Questions on a designed minibinder against an NmrA family NAD(P)-binding protein

The target is a bacterial NmrA family NAD(P)-binding protein, possibly one domain of it.

Target sequence: MEWSGFSFTHLRPECFMQNLLNYDGVPAVKNGVIRQYTGDAPFSWVDGDDVAQAAALALLHPERHGGQTYRMGYDVKSYGEIAAMMTEELGQPFRYEAQDPQIFLDEMRATGAEMAYMSCVYDNFRRMAARDIPGVEEVFDNFPQIAGREPMRLRAFIRKHRDKLAY

Starting binder sequence: VSLEIRRVVDEPGSPPTRIVRRRQVERAEDLPDLFRQFKPRAVVVIDLRGPDGSRSSVVIEVDADDDDD

Computed backbone of the complex, before any changes:
């Protein structure tokens, strides 16, 4: 998009930690089981609340942030590591069931979902599981300079939301 | 302070959809709570217009092919 006379800040969040709680009204963890399609691949996570704060601060300080692009991912874990972390923090068993990405595609087709978009999601899962996405495991150091504090980490996020995760 | 929030949803094979919402925000520290309620799936453009006519914008760009896990 062409800039037409005012300053933009670009925020590029990686994976939102809130997806561990719920996405589109569906619980992400069912009876202590995470079912996902990314194999054992770790990737970078960011708290959506940190993204919201960065957005507010960038809006209030365009002289500092205008024209900047900030990739936002501050903790790198696989779903297996996250399930282990949930087990430790909540004191009850959590586990990760890696699913073949084809299962996602077949299930979406059965629901009548828009398949052009779902095929793109499927391809991303397949590439992630194959470790075929450059830079997906990157951790960035920009957040303290934006917000004046350390970003949320997955262990603290899990502890903060334990009431939504316990089963 | 006046806040104009535009939501642009960019789906493969479809033209972008714009949803414009206008909110009056009493204090700048209330902005993070307002933004938390908006979880973009593609691209969100947020414009701030000050009472003196000043403008700044933030673009939040989530990979359109990457569903948030």
């Amino acid at each position: 998009m062409e800039w037409s006379g005012f300053s933009f800040t670009h925020l590029r969040p990686e994976c939102f930690m809130q997806n561990l709680l719920n996405y589109d009204g569906v619980p992400a963890v069912k009876n202590g089981v995470i079912r996902q399609y990314t194999g054992d691949a770790p990737f970078s996570w960011v708290d959506g609340d940190d993204v919201a704060q960065a957005a507010a601060l960038a809006l209030l300080h365009p002289e500092r942030h205008g024209g900047q692009t900030y990739r936002m991912g501050y903790d790198v874990k696989s779903y297996g590591e996250i399930a282990a972390m949930m087990t430790e923090e909540l004191g009850q068993p959590f586990r990760y069931e890696a699913q073949d990405p084809q299962i996602f595609l077949d299930e979406m087709r059965a629901t009548g979902a828009e398949m052009a978009y779902m095929s793109c999601v499927y391809d991303n899962f397949r590439r992630m599981a194959a470790r075929d996405i450059p830079g997906v495991e990157e951790v960035f150091d920009n957040f303290p300079q934006i917000a004046g504090r350390e970003p949320m980490r997955l262990r603290a996020f899990i502890r903060k939301h334990r009431d939504k995760l316990a089963y | 302070v006046s806040l104009e929030i535009r939501r642009v949803v960019d789906e493969p094979g479809s033209p972008p959809t714009r949803i414009v919402r206008r909110r009056q925000v009493e204090r700048a520290e209330d902005l993070p709570d307002l933004f938390r309620q908006f979880k973009p799936r593609a691209v969100v453009v947020i414009d701030l217009r000050g009472p003196d006519g000043s403008r700044s914008s933030v673009v939040i760009e989530v990979d359109a092919d990457d569903d948030d896990d």

Nothing here has been measured in a laboratory: the structures and the effects on binding are all computed predictions.

Does the candidate with Ser57 to Phe and Val59 to His lose affinity for the target? Yes, a loss is predicted. Both residues sit on the binder's strand 4, which pairs backbone to backbone with the target's Ser7, Thr9 and Leu11. Ser57 also rests against the target's Phe6 and Phe8, and Val59 against Phe8 and His10. With the mutations, the model finds no placement it can trust. Perhaps two larger rings, one of them polar, crowd this edge, but the two effects cannot be separated. The working design remains the starting one.

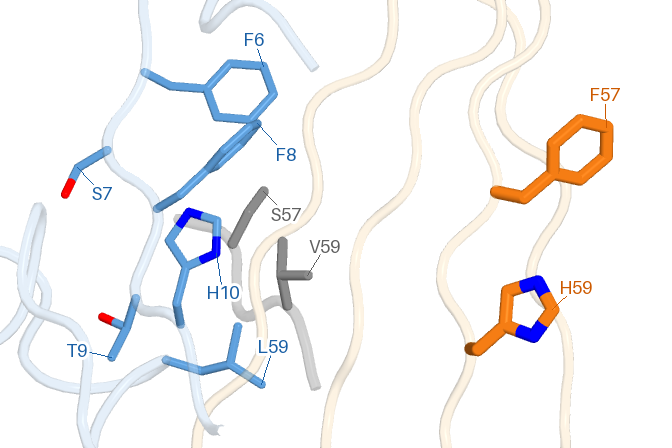
The binder's Ser57 to Phe and Val59 to His, old side chains gray and new ones orange, near the target's Phe6, Ser7, Phe8, Thr9, His10 and Leu59 in blue. Only one of the repeated predictions is pictured each time, with dashes for its possible hydrogen bonds; the text goes by what most predictions agree on, which may be fewer bonds.

Are Arg36 to Asn and Asp67 to Ala likely to strengthen binding? No, the pair is predicted to be about neutral. Both positions are in loops. Arg36 has no lasting contact with the target, and Asn36 only grazes Gly48 and Asp49. Asp67 leans on the target's Val121, while Ala67 makes just a slight touch on Asn19. Probably neither original side chain contributes much. The working design is unchanged.

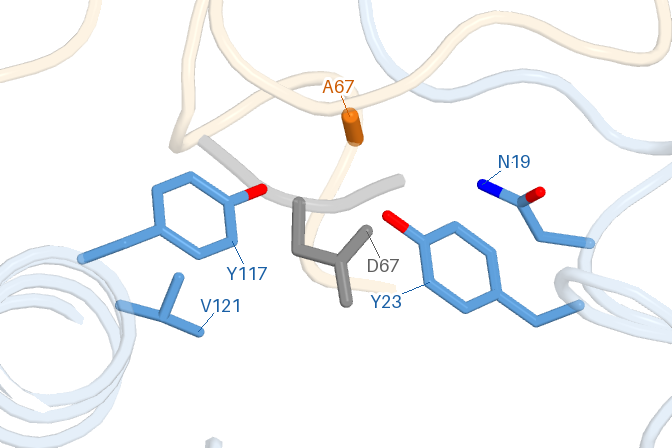
The binder's Asp67 to Ala, with the target's Asn19, Tyr23, Tyr117 and Val121.

Is binding to the target enhanced by the variant with Val62 to Pro and Asp67 to Leu? Yes, it is predicted to be better. In the loop after strand 4, residue 62 only brushes the target's Pro13, before and after. Residue 67 moves from Val121 to Phe43, where a nonpolar Leu plausibly suits an aromatic ring better than a charged Asp. The whole pose also shifts: the binder's Lys39 now lies against Phe16 and its side chain hydrogen-bonds to the backbone of Asn22, while Asp63 comes near Glu14, a like charge. The gain therefore belongs to the pair. Both mutations enter the working design.

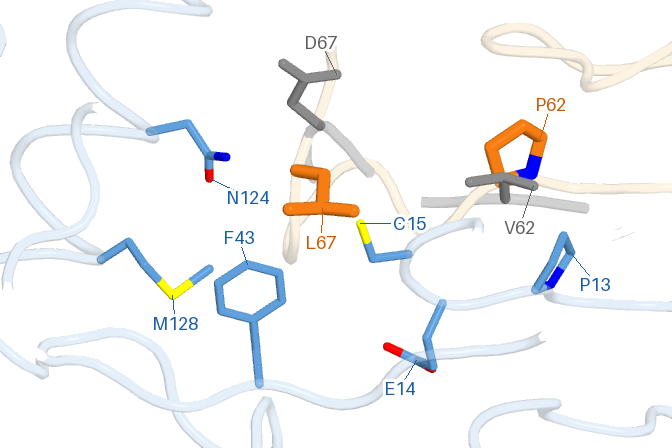
The binder's Val62 to Pro and Asp67 to Leu, with the target's Pro13, Glu14, Cys15, Phe43, Asn124 and Met128.

True or false: Ser56 to Gly with Val59 to Ala strengthens binding to the target. False; binding is predicted to be far weaker. On strand 4, the side chain of Ser56 hydrogen-bonds to the backbone of the target's Leu59 and touches Leu59 and Pro62, while Val59 covers Phe8 and His10. The new pair yields no dependable pose. Both replacements are smaller, so lost contact area is a likely cause, though the share of each is unknown. The working design stays put.

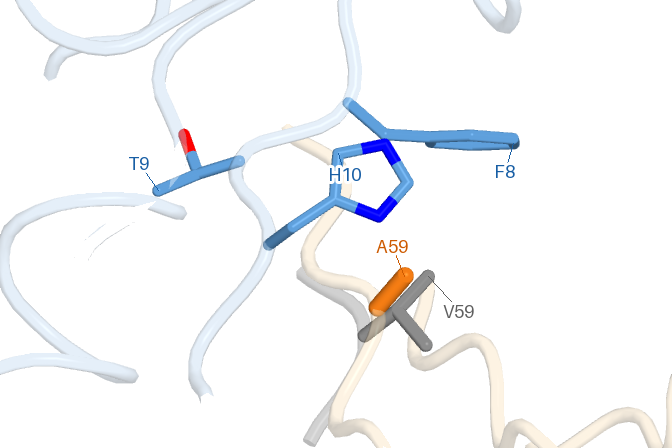
The binder's Val59 to Ala, with the target's Phe8, Thr9 and His10.

Is the variant with Ser56 to Ala and Val59 to His worth synthesizing if my goal is tighter binding? No, it is predicted to bind far worse. Ala56 has no hydroxyl with which to keep the hydrogen bond to Leu59's backbone, and His59 puts a polar ring where Val met Phe8 and His10. Again the model settles on no reliable pose, so the new contacts cannot be read. Neither mutation can be blamed alone, and the working design is kept.

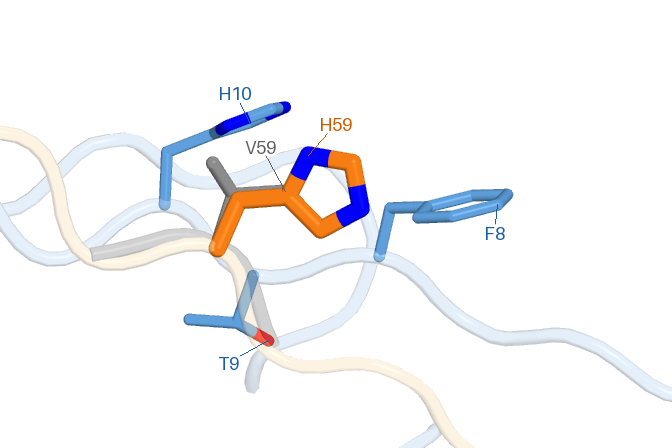
The binder's Val59 to His, with the target's Phe8, Thr9 and His10.

Do Ser57 to Ile and Asp63 to Tyr disrupt the binder's association with the target? No, association is predicted to be roughly unaffected. Ile57 keeps what Ser57 has: contact with Phe6 and Phe8, and backbone pairing with Thr9. In the loop, Asp63 sits near the like-charged Glu14 but forms a salt bridge with the target's Arg71; Tyr63 instead pairs through its backbone with Pro13. The binder's Glu61 also gains a salt bridge with Arg12. These gains and losses may simply cancel. The working design carries on without them.

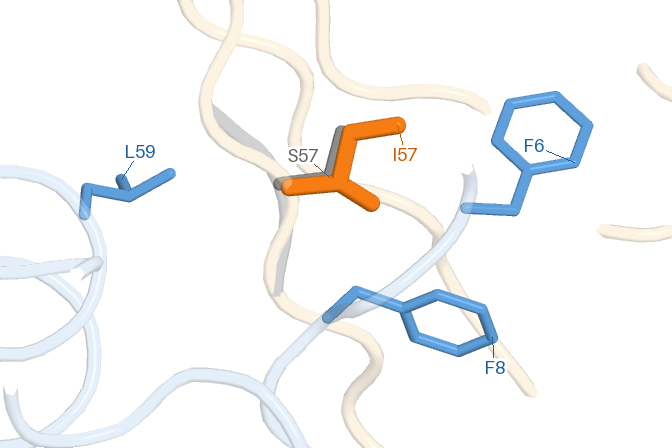
The binder's Ser57 to Ile, with the target's Phe6, Phe8 and Leu59.

Does the variant with Lys39 to Val and Asp69 to Ser lose affinity for the target? No, it is predicted to gain a great deal. Loop residue Lys39 touches Phe16 and Gln18 and hydrogen-bonds to Asn19 and to the backbones of Gln18 and Asn22. Val39 gives up those bonds but keeps Phe16 and Gln18 and adds Gly48. Nearby, the binder's Arg41 now covers Phe16 and bonds to Gln18's backbone, and the backbone of Pro32 bonds to Gln53. Residue 69 goes from a faint touch to none. A nonpolar side chain may suit Phe16 better, with Arg41 taking over some polar contact. Both mutations join the working design.

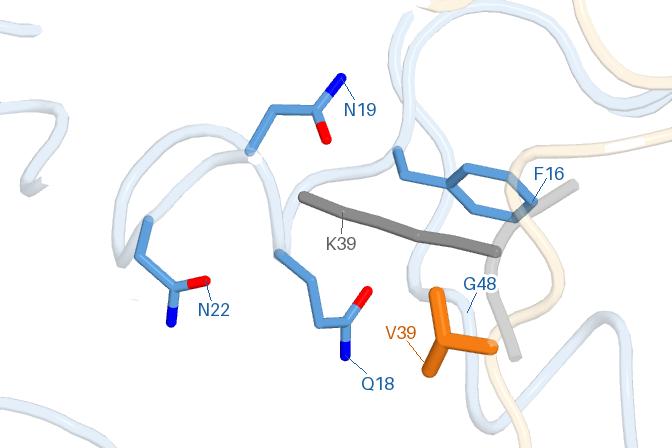
The binder's Lys39 to Val, with the target's Phe16, Gln18, Asn19, Asn22 and Gly48.

Are Phe38 to Val and Asp63 to Ser likely to strengthen binding? No, they are predicted to weaken it severely. Phe38, in the loop after helix 1, lies on the target's Ala52; Val38 makes no steady contact, probably because it is smaller. Ser63 keeps the backbone bond to Pro13 that Asp63 has. Elsewhere, the backbone bonds from Pro32 to Gln53 and from Gln37 to Asp49 vanish. The contacts point toward position 38, without proving it. The working design is retained.

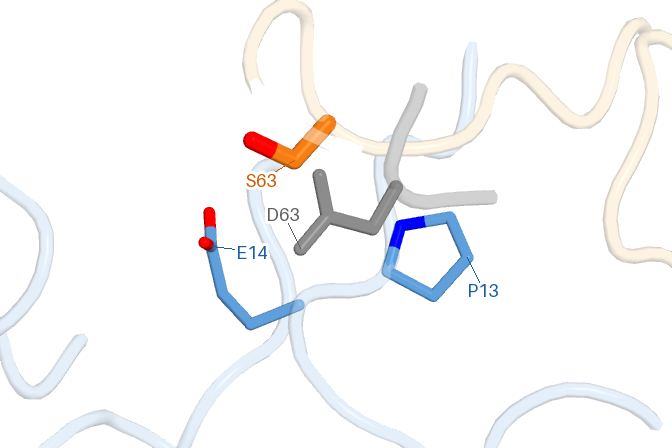
The binder's Asp63 to Ser, with the target's Pro13 and Glu14.

Is binding to the target enhanced by the variant with Phe38 to Asn and Ile60 to Tyr? No, it is predicted to be greatly diminished. Phe38 rests on Ala52, and Ile60, on strand 4, fits among Leu11, Pro13, Val51 and Ala55. The altered binder has no trustworthy pose. Polar Asn and the bulkier, hydroxyl-bearing Tyr both seem poor matches for such nonpolar surroundings, but they were tried only together. The working design does not change.

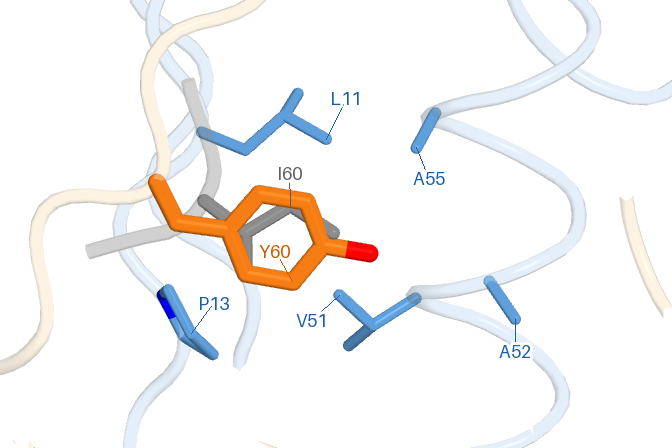
The binder's Ile60 to Tyr, with the target's Leu11, Pro13, Val51, Ala52 and Ala55.

True or false: Val59 to Leu with Asp63 to Arg strengthens binding to the target. True; binding is predicted to improve. Leu59 keeps its backbone pairing with Thr9 and Leu11 and its contact with His10, though it loses Phe8. Residue 63 exchanges its backbone bond to Pro13 for contact with Glu14, where a positive Arg should be more welcome than a negative Asp. The pair shares the credit, and both mutations are carried forward in the working design.

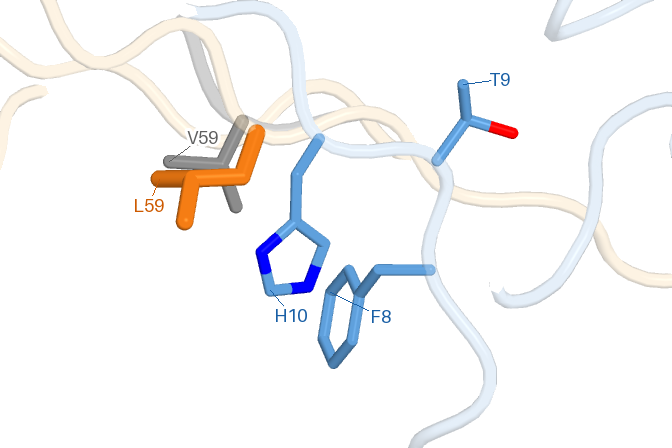
The binder's Val59 to Leu, with the target's Phe8, Thr9 and His10.

Is the variant with Pro32 to Leu and Leu67 to Ser worth synthesizing if my goal is tighter binding? No, it is predicted to bind far worse. On helix 1, Pro32 hydrogen-bonds through its backbone to Gln53 and touches Ala56 and Leu60. Leu32 touches Gln53 and Ala56, but the bond and the Leu60 contact are gone. Leu67 has no lasting contact in the current pose, whereas Ser67 hydrogen-bonds to Tyr117. That new bond evidently does not make up for the losses, which include Phe38's hold on Ala52. The working design stands.

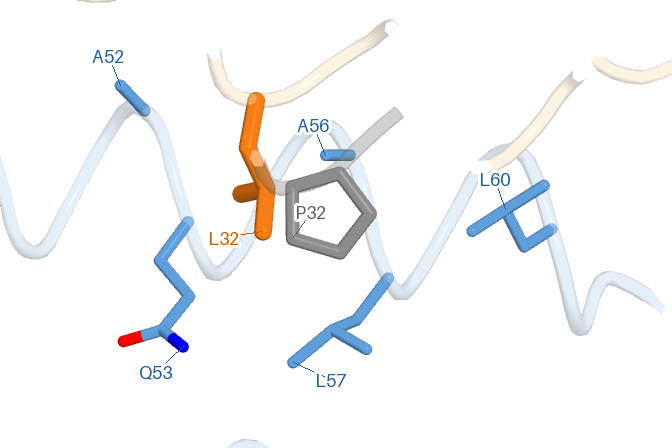
The binder's Pro32 to Leu, with the target's Ala52, Gln53, Ala56, Leu57 and Leu60.

Do Ser57 to Thr and Leu59 to Tyr disrupt the binder's association with the target? Yes, association is predicted to weaken. Locally, little explains this: Thr57 keeps Phe8 and the Thr9 pairing, and Tyr59 keeps its backbone bonds and His10 while regaining Phe8. The visible losses are on helix 1, where Pro32 lets go of Gln53 and Leu60, and Phe35 of Ala55. Why strand mutations should coincide with that is unclear. The working design is held.

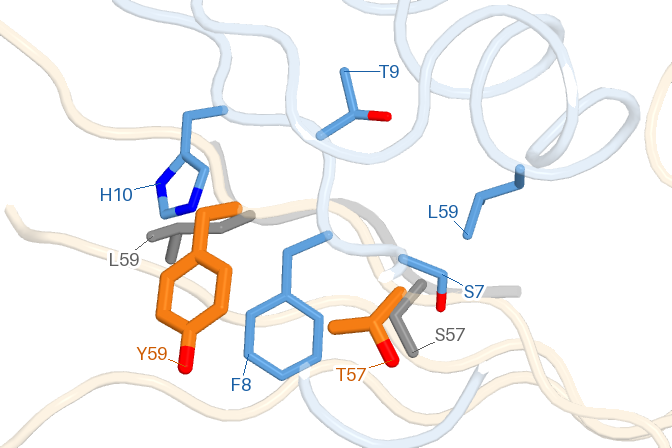
The binder's Ser57 to Thr and Leu59 to Tyr, with the target's Ser7, Phe8, Thr9, His10 and Leu59.

Does the variant with Arg41 to Gln and Ser69 to Val lose affinity for the target? Yes, a loss is predicted. Arg41's side chain lies on Phe16 and Gln18 and hydrogen-bonds to the backbones of Gln18 and Asn22; Gln41 holds none of this, perhaps because it is shorter and uncharged. Ser69 loses only a faint touch on Asp24. The pose shifts as well, and Pro32's backbone bond to Gln53 disappears. The working design persists.

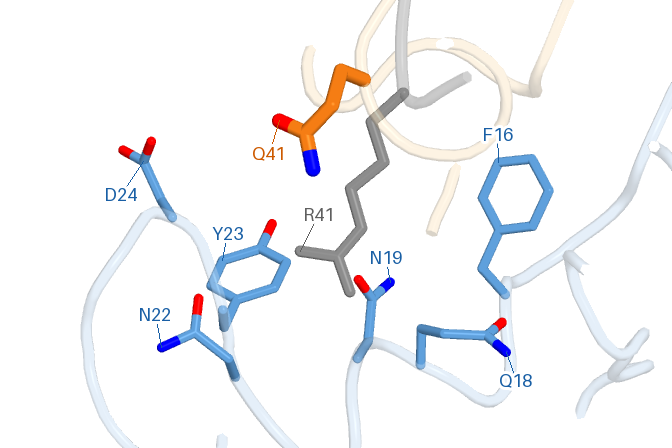
The binder's Arg41 to Gln, with the target's Phe16, Gln18, Asn19, Asn22, Tyr23 and Asp24.

Are Arg41 to Tyr and Val58 to Ile likely to strengthen binding? No, they probably weaken it, by prediction. Tyr41 keeps none of Arg41's contacts, and it lacks the positive charge. On strand 4, Ile58 still meets Ala55, Ala58 and Leu59 but trades Leu11 for Thr9. The pose moves again, with the Pro32 to Gln53 bond lost, so the damage cannot be pinned on one mutation. The working design is not replaced.

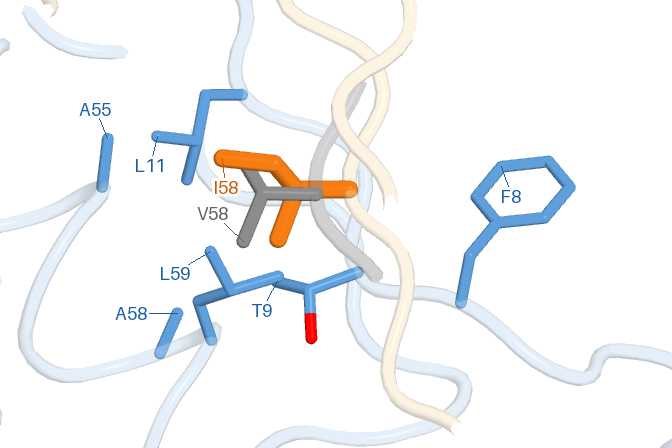
The binder's Val58 to Ile, with the target's Phe8, Thr9, Leu11, Ala55, Ala58 and Leu59.

Is binding to the target enhanced by the variant with Phe35 to Tyr and Arg63 to Gln? No, it is predicted to be much diminished. Helix 1's Phe35 nestles against Ala52, Ala55, Ala56 and Leu59; Tyr35 keeps only Ala52, possibly because its hydroxyl is unwelcome among nonpolar neighbors. Gln63 actually gains hydrogen bonds, to Glu14 and to Pro13's backbone, so the contacts there look no poorer. The working design remains in place.

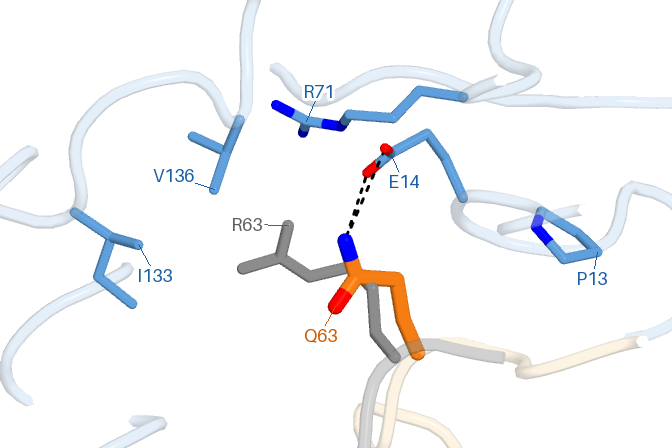
The binder's Arg63 to Gln, with the target's Pro13, Glu14, Arg71, Ile133 and Val136.

True or false: Leu31 to Arg with Arg41 to Gln strengthens binding to the target. False; binding is predicted to be far weaker. Leu31, on helix 1, covers Leu59 and Leu60, while a charged Arg31 finds no steady partner. Gln41 swaps Arg41's contacts for Tyr23 alone. Arg41 to Gln beside Ser69 to Val costs less, which hints that Arg31 adds harm of its own. The working design is unaltered.

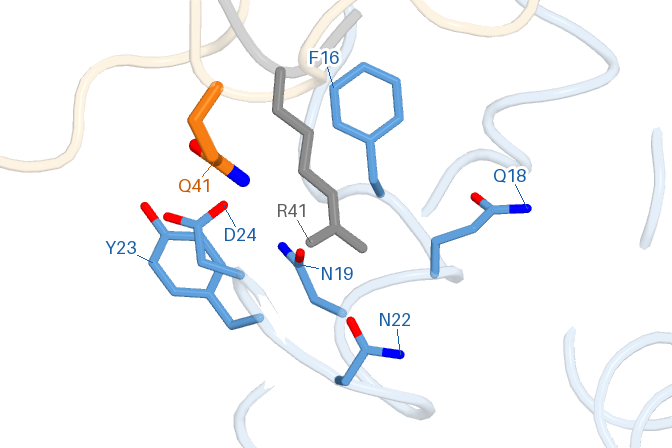
The binder's Arg41 to Gln, with the target's Phe16, Gln18, Asn19, Asn22, Tyr23 and Asp24.

The best design overall is thus the one completed by Val59 to Leu and Asp63 to Arg, which also carries Lys39 to Val, Val62 to Pro, Asp67 to Leu and Asp69 to Ser. It is predicted to bind far better than the starting binder.

Final binder sequence: VSLEIRRVVDEPGSPPTRIVRRRQVERAEDLPDLFRQFVPRAVVVIDLRGPDGSRSSVLIEPRADDLDS

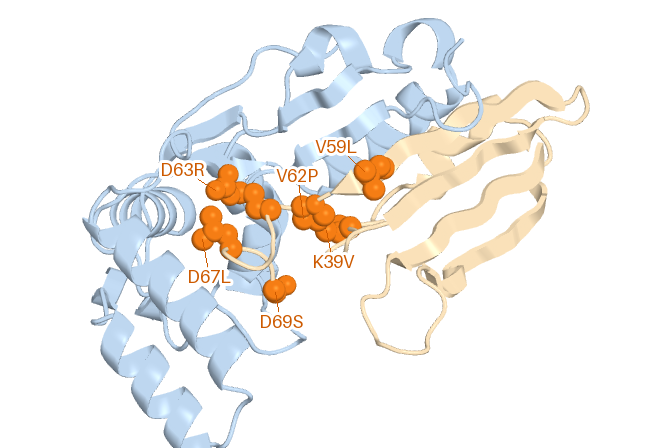
The whole final complex, target pale blue and binder pale orange, with the side chains that differ from the start shown as orange spheres.

What does this target want from a binder? The predictions favor a nonpolar face on helix 1 and the loop after it: Leu31, Pro32, Phe35 and Phe38 against the target's Ala52, Ala55, Ala56, Leu59 and Leu60. Polar, charged or shortened replacements there all appear in weaker candidates, though always with a second mutation. Pro32's backbone bond to Gln53 deserves watching, since it is missing from every weaker pose modelled after it first forms.

Strand 4 should keep its backbone pairing with Thr9 and Leu11. At position 59 a mid-sized aliphatic residue is favored, Leu above all; Ala, His and Tyr appear only in weaker pairs. Ile60 and Val58 suit their nonpolar surroundings, and Ser56 is best left to bond with Leu59's backbone, although its own effect is never isolated. Position 57 seems to tolerate Ile.

In the loops, the predictions favor Val39 beside Phe16 and a long, positive Arg41 reaching the backbones of Gln18 and Asn22. Near Glu14, Arg63 looks a better choice than a negative residue, but that rests on paired mutations too.